# Side-chain swaps in a minibinder against a DUF6998 protein

The target is a DUF6998 domain-containing protein from Hyphomicrobiales.

Target sequence: MRYKLPTEIRHLIHARNQLRARYERFGLKFTPDGNLVGDLGEAVAAELFDLQLVDQRGYKGIDAHTREAVPRSVQIKATGRGDNLIFTHTDAPADILIGLVLRYEQEEVEVVYNGPYDVGLFGFHTAWQGQRSQRVSRFRLWNANVKNDDRLQPTLPPLA

Starting binder sequence: QSILKAQEKMVKLMKSSKDPDMQELGRYYEIAANADSTDKEQDEAEAKMKEIVKKNLNTPEYQKIKEFAEKNPRVSQFFPKTIEQEAQ

Structure prediction before any mutation:
């Protein structure tokens, strides 16, 4: 499921794409760094799924809550590379995972996973700590089998 | 928590089978699931799992493993559902 980036985010990414085109002969990529990628992911997911971002960020493993009568907790993970999502161990895992690929050249976002958070831990050791990665290609496959009741509903229709 | 324990029990069930194909399924499942495996190792293991599943789709030993996985819907989203879909 692909969506147009929100207006101001799209303008930022468009400007980045113009810089990359202008200086392409020098190999300059103007790749957004991890802090910016994280902020973009949270902002995009919050708009797309009508989420309340938490006031405190860090190592809690919860980035947002739904606005449902009984809120569900949400972790948001974004990548511009499109290869892996990174998990840091937390004692308070979210109910839902939203996995995003930021498609800079297309000025779009792809929702690669929308479903139960714990599926993303597939294959981790039961006593795992620190950070572990999980492939985006696996999330795309798993996403096809998520039950509709376990999904957040987007506020917009996807692009064709 | 419960998904990780359920996956561990499923591997033990596969490896404890007297059916050599189920023993191999367990071995490849561990490699494919392991986050420390390389992408190539995971891809090769998944290809082997698909071959074993296709050969054994209707056998009693595979069905026993499938029934165990289906008791945990989140486990079944990866296996058997994803692997069976790609084995077709």
């Amino acid at each position: 499921m692909r969506y147009k980036l929100p207006t101001e985010i799209r303008h930022l990414i468009h400007a980045r794409n113009q810089l990359r085109a202008r200086y392409e002969r020098f190999g300059l990529k103007f790749t957004p760094d991890g802090n910016l990628v994280g902020d973009l992911g949270e902002a995009v997911a919050a708009e797309l799924f009508d989420l309340q971002l938490v006031d405190q960020r860090g190592y809690k493993g919860i980035d947002a809550h739904t606005r449902e009568a009984v809120p569900r907790s949400v972790q948001i993970k974004a990548t511009g590379r499109g290869d892996n999502l990174i998990f840091t161990h937390t004692d308070a895992p979210a109910d839902i995972l939203i996995g995003l690929v930021l498609r800079y050249e297309q000025e779009e976002v792809e929702v690669v996973y929308n479903g139960p958070y714990d599926v993303g831990l597939f294959g981790f050791h039961t006593a795992w700590q620190g950070q572990r990665s999980q492939r985006v290609s696996r999330f795309r496959l798993w996403n096809a089998n998520v039950k509709n009741d376990d999904r957040l509903q987007p506020t917009l229709p996807p692009l064709a | 928590q419960s998904i990780l324990k359920a996956q561990e029990k499923m591997v033990k069930l596969m490896k404890s089978s007297k059916d050599p194909d189920m023993q191999e399924l367990g071995r490849y499942y561990e490699i494919a699931a392991n986050a420390d495996s390389t992408d190539k190792e995971q891809d090769e293991a998944e290809a082997k799992m698909k071959e074993i599943v296709k050969k054994n789709l209707n056998t009693p030993e595979y069905q026993k493993i499938k029934e165990f996985a289906e008791k945990n819907p989140r486990v079944s989203q990866f296996f058997p559902k994803t692997i069976e879909q790609e084995a077709q």

All structures and outcomes here come from computational prediction, not measurement, and real binding may differ.

Mutant 1. Lys5Arg, in the binder's first helix, leaves predicted affinity about the same. The swap exchanges one long, positive side chain for another, and neither design has a reliable placement on the target. The starting design remains the parent.

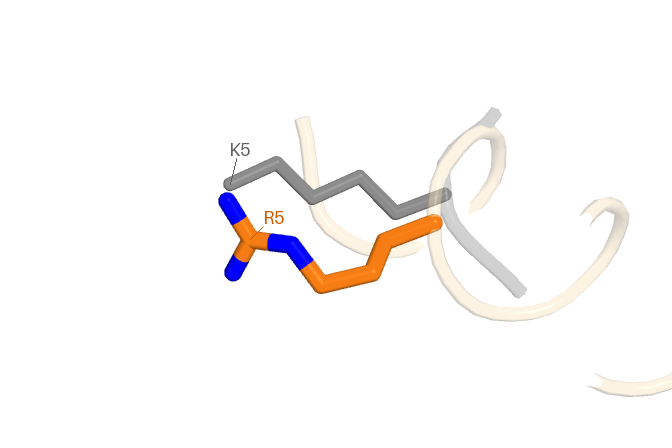
Lys5Arg, with the old side chain gray and the new one orange; target residues, blue in these close-ups, are too distant to be drawn here. Here and below, any dashes link polar atoms that lie close in one sampled model; some don't hold up in repeat predictions, and the text doesn't count them.

Mutant 2. Lys81Ser, in helix 6, has a neutral predicted effect. Trading a long, charged side chain for a small hydroxyl-bearing one leaves the binder's position just as uncertain, and the swap is dropped.

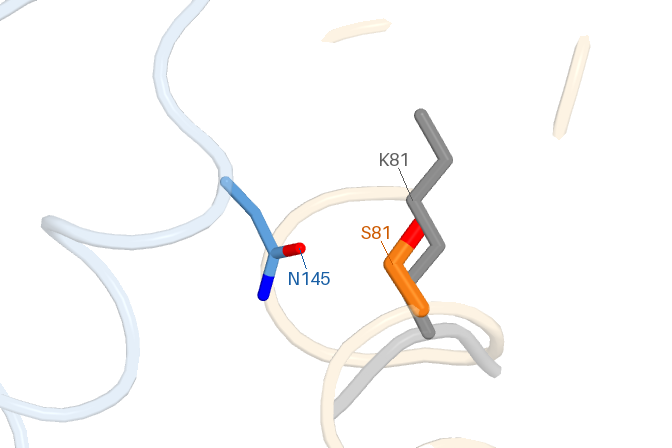
Lys81Ser beside target Asn145.

Mutant 3. Ile3Asn in helix 1 and Gln77His in helix 5 together rank about level with the parent. The first makes a hydrophobic position polar, and the second introduces a ring. No dependable binding arrangement emerges, and neither is kept.

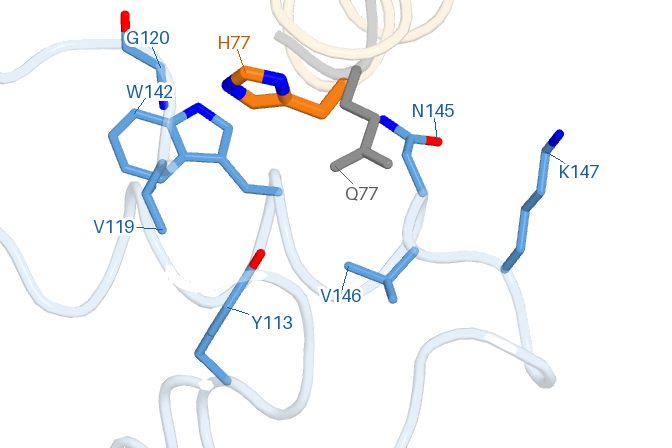
Gln77His among target residues including Tyr113, Val119, Trp142 and Asn145.

Mutant 4. With Ala35Thr, in the loop after helix 2, predicted affinity hardly moves. Whereas the parent has no settled placement, the mutant rests its threonine against target Phe124. That contact brings no evident advantage, so alanine stays.

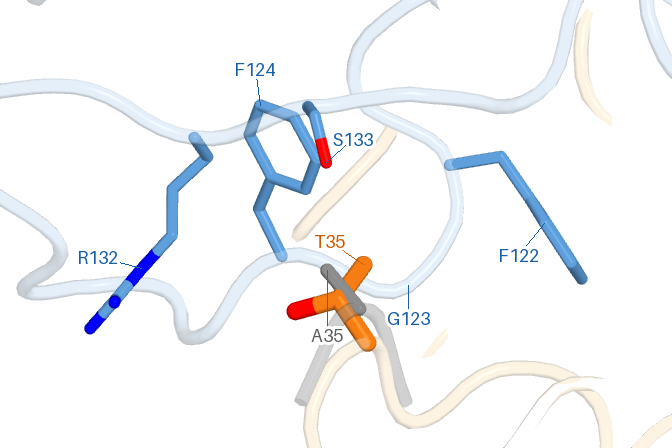
Ala35Thr near target Phe122, Gly123 and Phe124.

Mutant 5. Phe78Ile, in helix 5, ranks higher. The phenylalanine design cannot be placed with confidence, but isoleucine lies against target Val119, Phe122 and Trp142. A compact, branched hydrocarbon plausibly suits this hydrophobic patch, where it can shield nonpolar surface from water. This mutant becomes the parent.

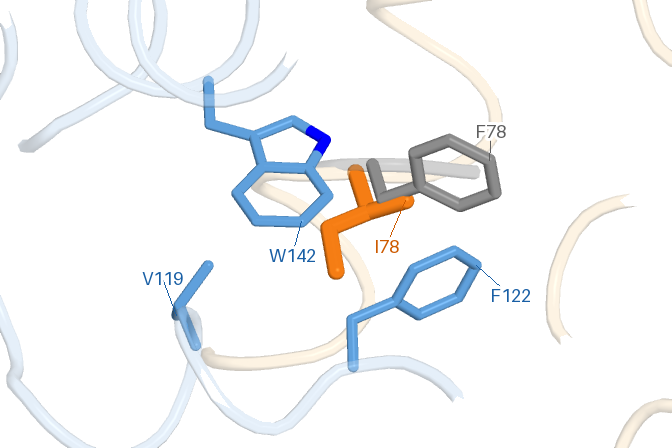
Phe78Ile with target Val119, Phe122 and Trp142.

Mutant 6. Ala33Ser, in helix 2, is expected neither to help nor to hurt. Both small side chains touch target Phe122, and the added hydroxyl finds no hydrogen-bond partner on the target. The parent is unchanged.

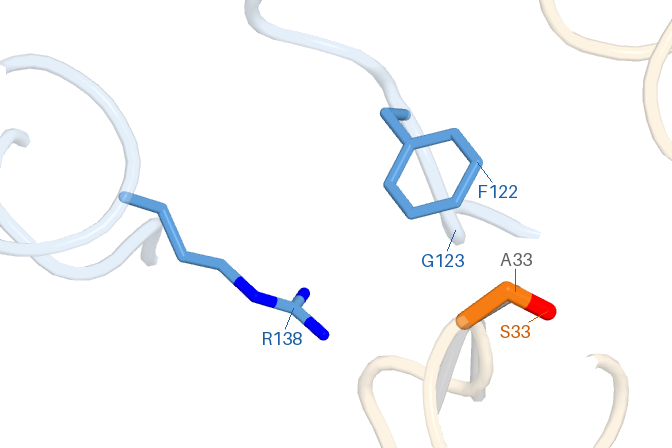
Ala33Ser near target Phe122, Gly123 and Arg138.

Mutant 7. Gln77Phe makes little difference to predicted affinity. Glutamine hydrogen-bonds to target Tyr113 and lies against Pro116, Asn145 and Val146, with a further bond from its backbone to Asn145. Phenylalanine gives up those bonds and Pro116 but reaches target Val119 and Trp142, while binder Arg74 loses touch with Val119. Gains and losses may cancel, and the swap is set aside.

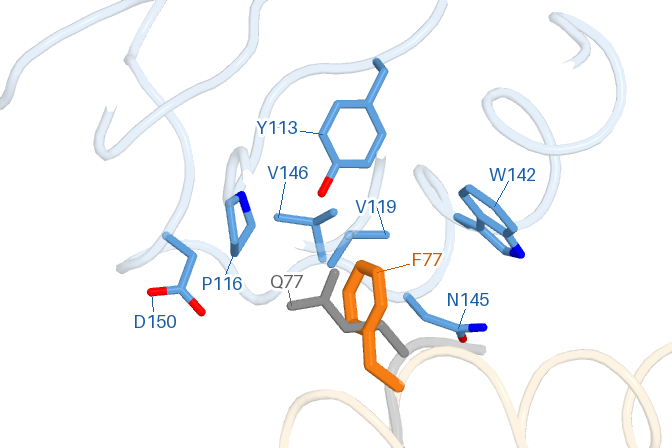
Gln77Phe with target Tyr113, Pro116, Val119, Trp142, Asn145 and Val146.

Mutant 8. With Gln77Val, predicted affinity rises. Valine makes the same trade as phenylalanine, surrendering glutamine's hydrogen bonds to sit against target Val119, Trp142, Asn145 and Val146, and binder Arg74 again leaves Val119. This time, however, binder Thr82 meets target Trp142, and binder Glu8 touches and hydrogen-bonds to target Thr126. Hydrophobicity alone cannot explain the gain; the smaller side chain may let the rest of the binder seat better. Val77 is carried forward.

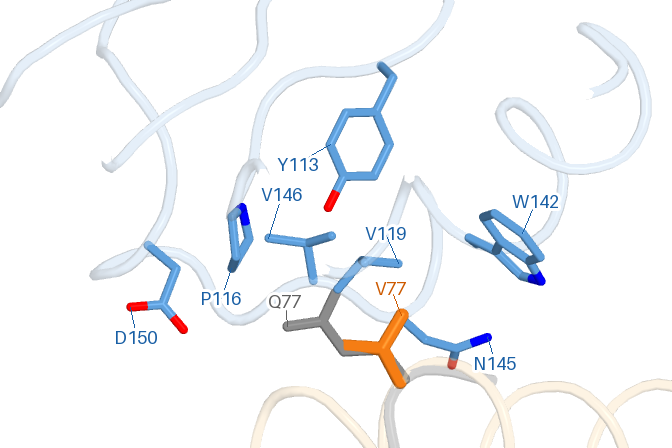
Gln77Val with target Tyr113, Pro116, Val119, Trp142, Asn145 and Val146.

Mutant 9. Ala33Gln, combined with Glu46Asp in helix 3, leaves the ranking essentially unchanged. Glutamine keeps alanine's contact with target Phe122, adds packing and a hydrogen bond at Trp142, and bonds through its backbone to Gln134. The shorter acid preserves the salt bridge to target Arg138. Further hydrogen bonds appear elsewhere, but binder Glu8 loses target Thr126 and binder Ile78 loses target Val119, perhaps offsetting them. Neither swap is retained.

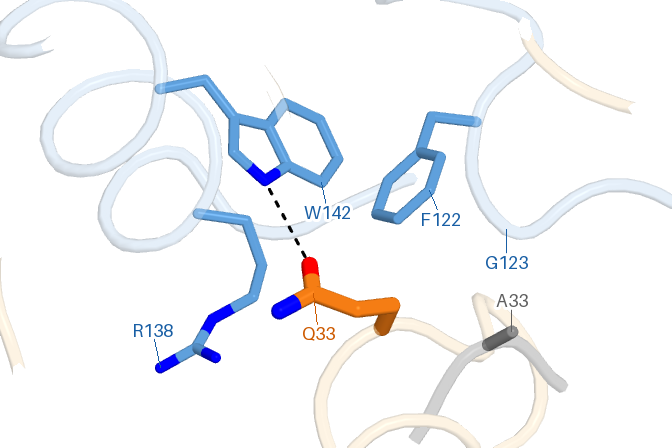
Ala33Gln near target Phe122, Gly123, Arg138 and Trp142.

Mutant 10. For Gln7Asp in helix 1 together with Ile78Phe, the predicted effect is strongly negative. In the parent, Gln7 lies on target Phe122 and hydrogen-bonds to the backbone of Gly123, while Ile78 covers the hydrophobic patch. The mutant has no trustworthy placement at all. Restoring Phe78 undoes an earlier gain, and a short, charged aspartate may be a poor substitute for glutamine beside an aromatic ring, but the two effects cannot be separated. Both swaps are discarded.

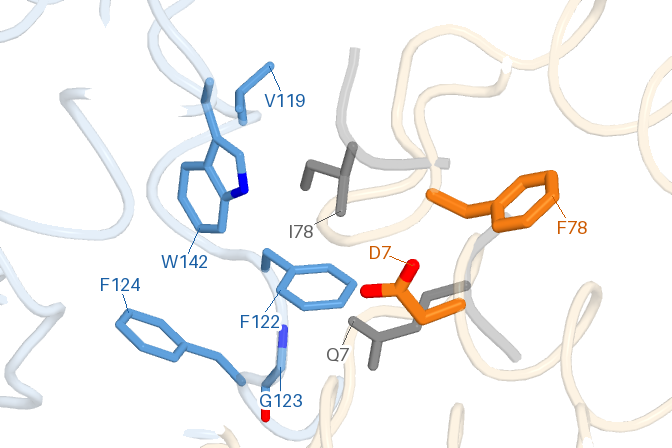
Ile78Phe and Gln7Asp, laid onto the parent's pose, with target Val119, Phe122, Gly123, Phe124 and Trp142.

Mutant 11. Ile78Tyr ranks alongside the parent. Tyrosine retains target Phe122 and Trp142 but not Val119, which binder Arg74 now touches; binder Val77 also loses target Val146. A ring can therefore be accommodated here, so bulk alone does not account for phenylalanine's poorer showing, and the contacts leave that difference unexplained. Isoleucine stays.

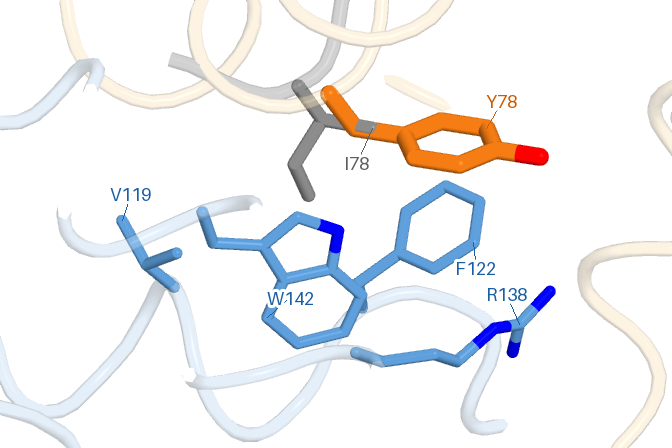
Ile78Tyr with target Val119, Phe122, Arg138 and Trp142.

Mutant 12. Glu86Gln, in helix 6, is expected to help. Glutamate rests on target Leu141, whereas glutamine only grazes it. The backbone of binder Ala35 gains a hydrogen bond to target Arg132, while binder Leu4 loses target Leu121 and Phe124, and the backbone of binder Ala32 loses its bond to target Arg138. Removing a charge beside a leucine may be favorable, though the contacts offer no clear explanation. Gln86 joins the parent.

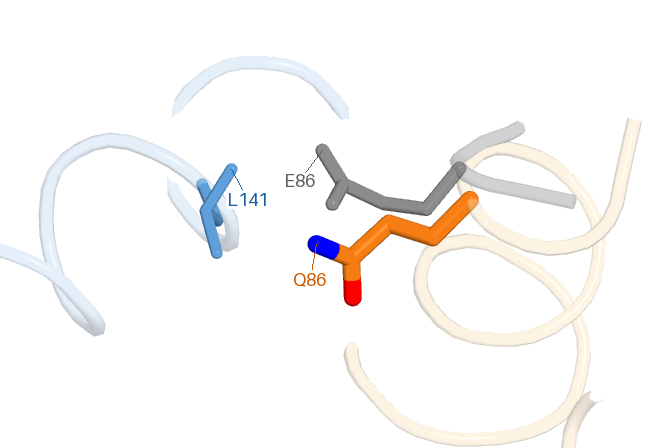
Glu86Gln beside target Leu141.

Mutant 13. Predicted affinity holds steady with Ala35Asn. Like alanine, asparagine touches target Phe124 and keeps a backbone-to-backbone hydrogen bond with Gly123. It gives up target His125 and Arg132 for a bond to the backbone of Ser133. Binder Leu4 regains target Leu121 and Phe124, and binder Gln7 bonds to the Gly123 backbone, but binder Val77 slips off target Val119. The exchange appears even, and the parent stands.

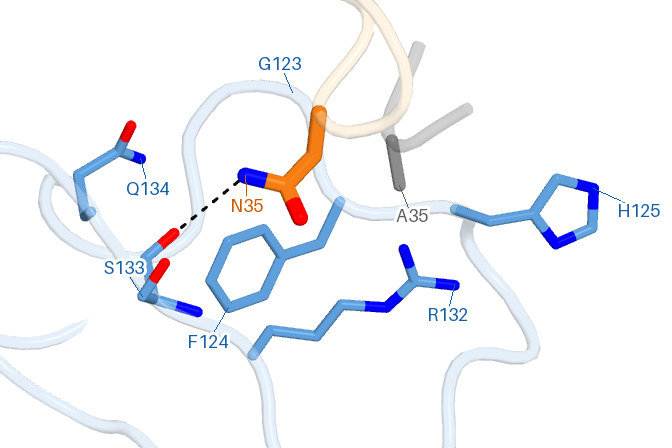
Ala35Asn with target Gly123, Phe124, His125, Arg132 and Ser133.

Mutant 14. Ala32Leu in helix 2, paired with Ala35Asn, gives higher predicted affinity. The contacts shift just as with Asn35 alone, and binder residue 32 touches target Phe122 both before and after. Because the asparagine is neutral by itself, leucine probably makes the difference, perhaps by covering more of that aromatic ring. Whether it needs Asn35 is untested. Both swaps pass into the parent.

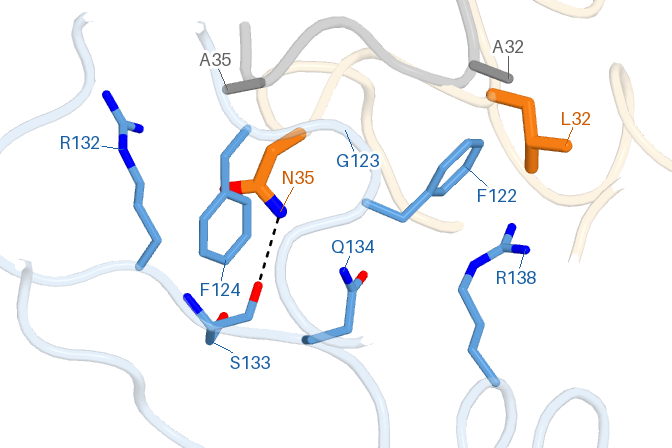
Ala32Leu and Ala35Asn with target Phe122, Gly123, Phe124, Ser133 and Arg138.

Mutant 15. Glu8Tyr, in helix 1, has no appreciable predicted effect. Glutamate's hydrogen bond to target Thr126 gives way to tyrosine resting on the same residue. Binder Ile3 also gains contact with target Leu121 and a backbone hydrogen bond to Asp118. Either kind of contact with Thr126 seems to serve, and Glu8 remains.

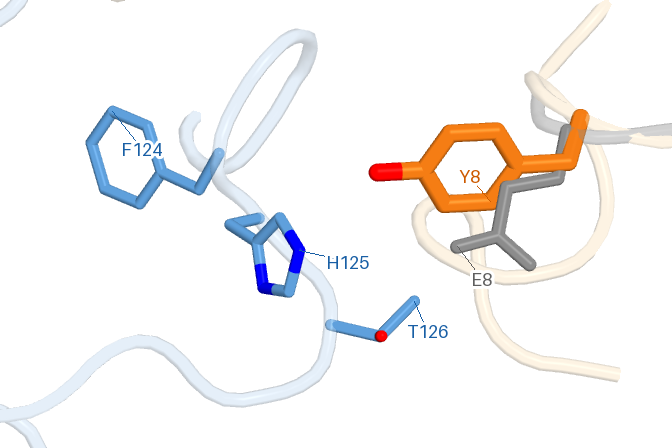
Glu8Tyr near target Phe124, His125 and Thr126.

The best design overall is mutant 14, which carries Ala32Leu, Ala35Asn, Gln77Val, Phe78Ile and Glu86Gln. It ranks far higher than the starting design, and its interface is predicted with confidence.

Final binder sequence: QSILKAQEKMVKLMKSSKDPDMQELGRYYEILANNDSTDKEQDEAEAKMKEIVKKNLNTPEYQKIKEFAEKNPRVSVIFPKTIEQQAQ

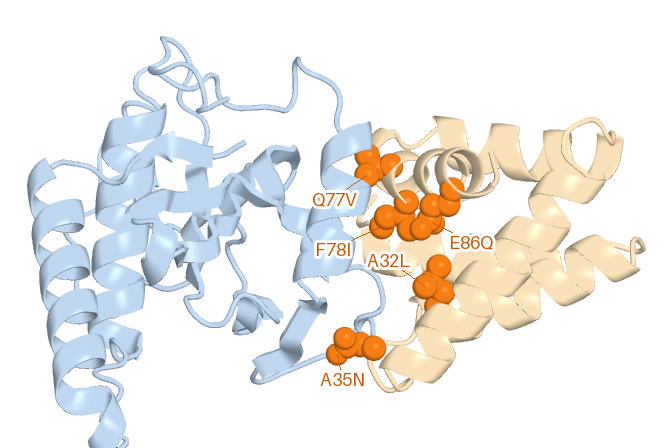
The final complex, with the target pale blue, the binder pale orange and side chains that differ from the start as orange spheres.

The predictions favor a binder that covers target Val119, Phe122 and Trp142 with aliphatic side chains. Binder Ile78 spans that patch, Val77 extends the coverage to target Val146, and Leu32 joins Tyr29 and Ala33 around target Phe122. Along helix 1, hydrophobic Ile3 and Leu4 meet target Val119, Leu121 and Phe124. Binder Gln7 and Asn35 hydrogen-bond to the backbone of the target's Gly123 loop, although position 35 also accepts alanine.

Around this core, the modelled interface pairs complementary charges, most of them untested by swaps. Binder Asp36, Asp39, Asp43 and Glu46 face target Arg132, Arg135 and Arg138, and binder Arg74 pairs with target Asp118. In helix 6, Thr82 and Gln85 hydrogen-bond to target Asn145, and neutral glutamine is preferred to glutamate at position 86.

The predictions argue against phenylalanine at binder position 78, particularly in combination with aspartate at 7. Phenylalanine at 77, tyrosine at 8 or 78 and serine at 33 offer no expected gain, and extra hydrogen bonds do not reliably raise predicted affinity when other contacts are lost.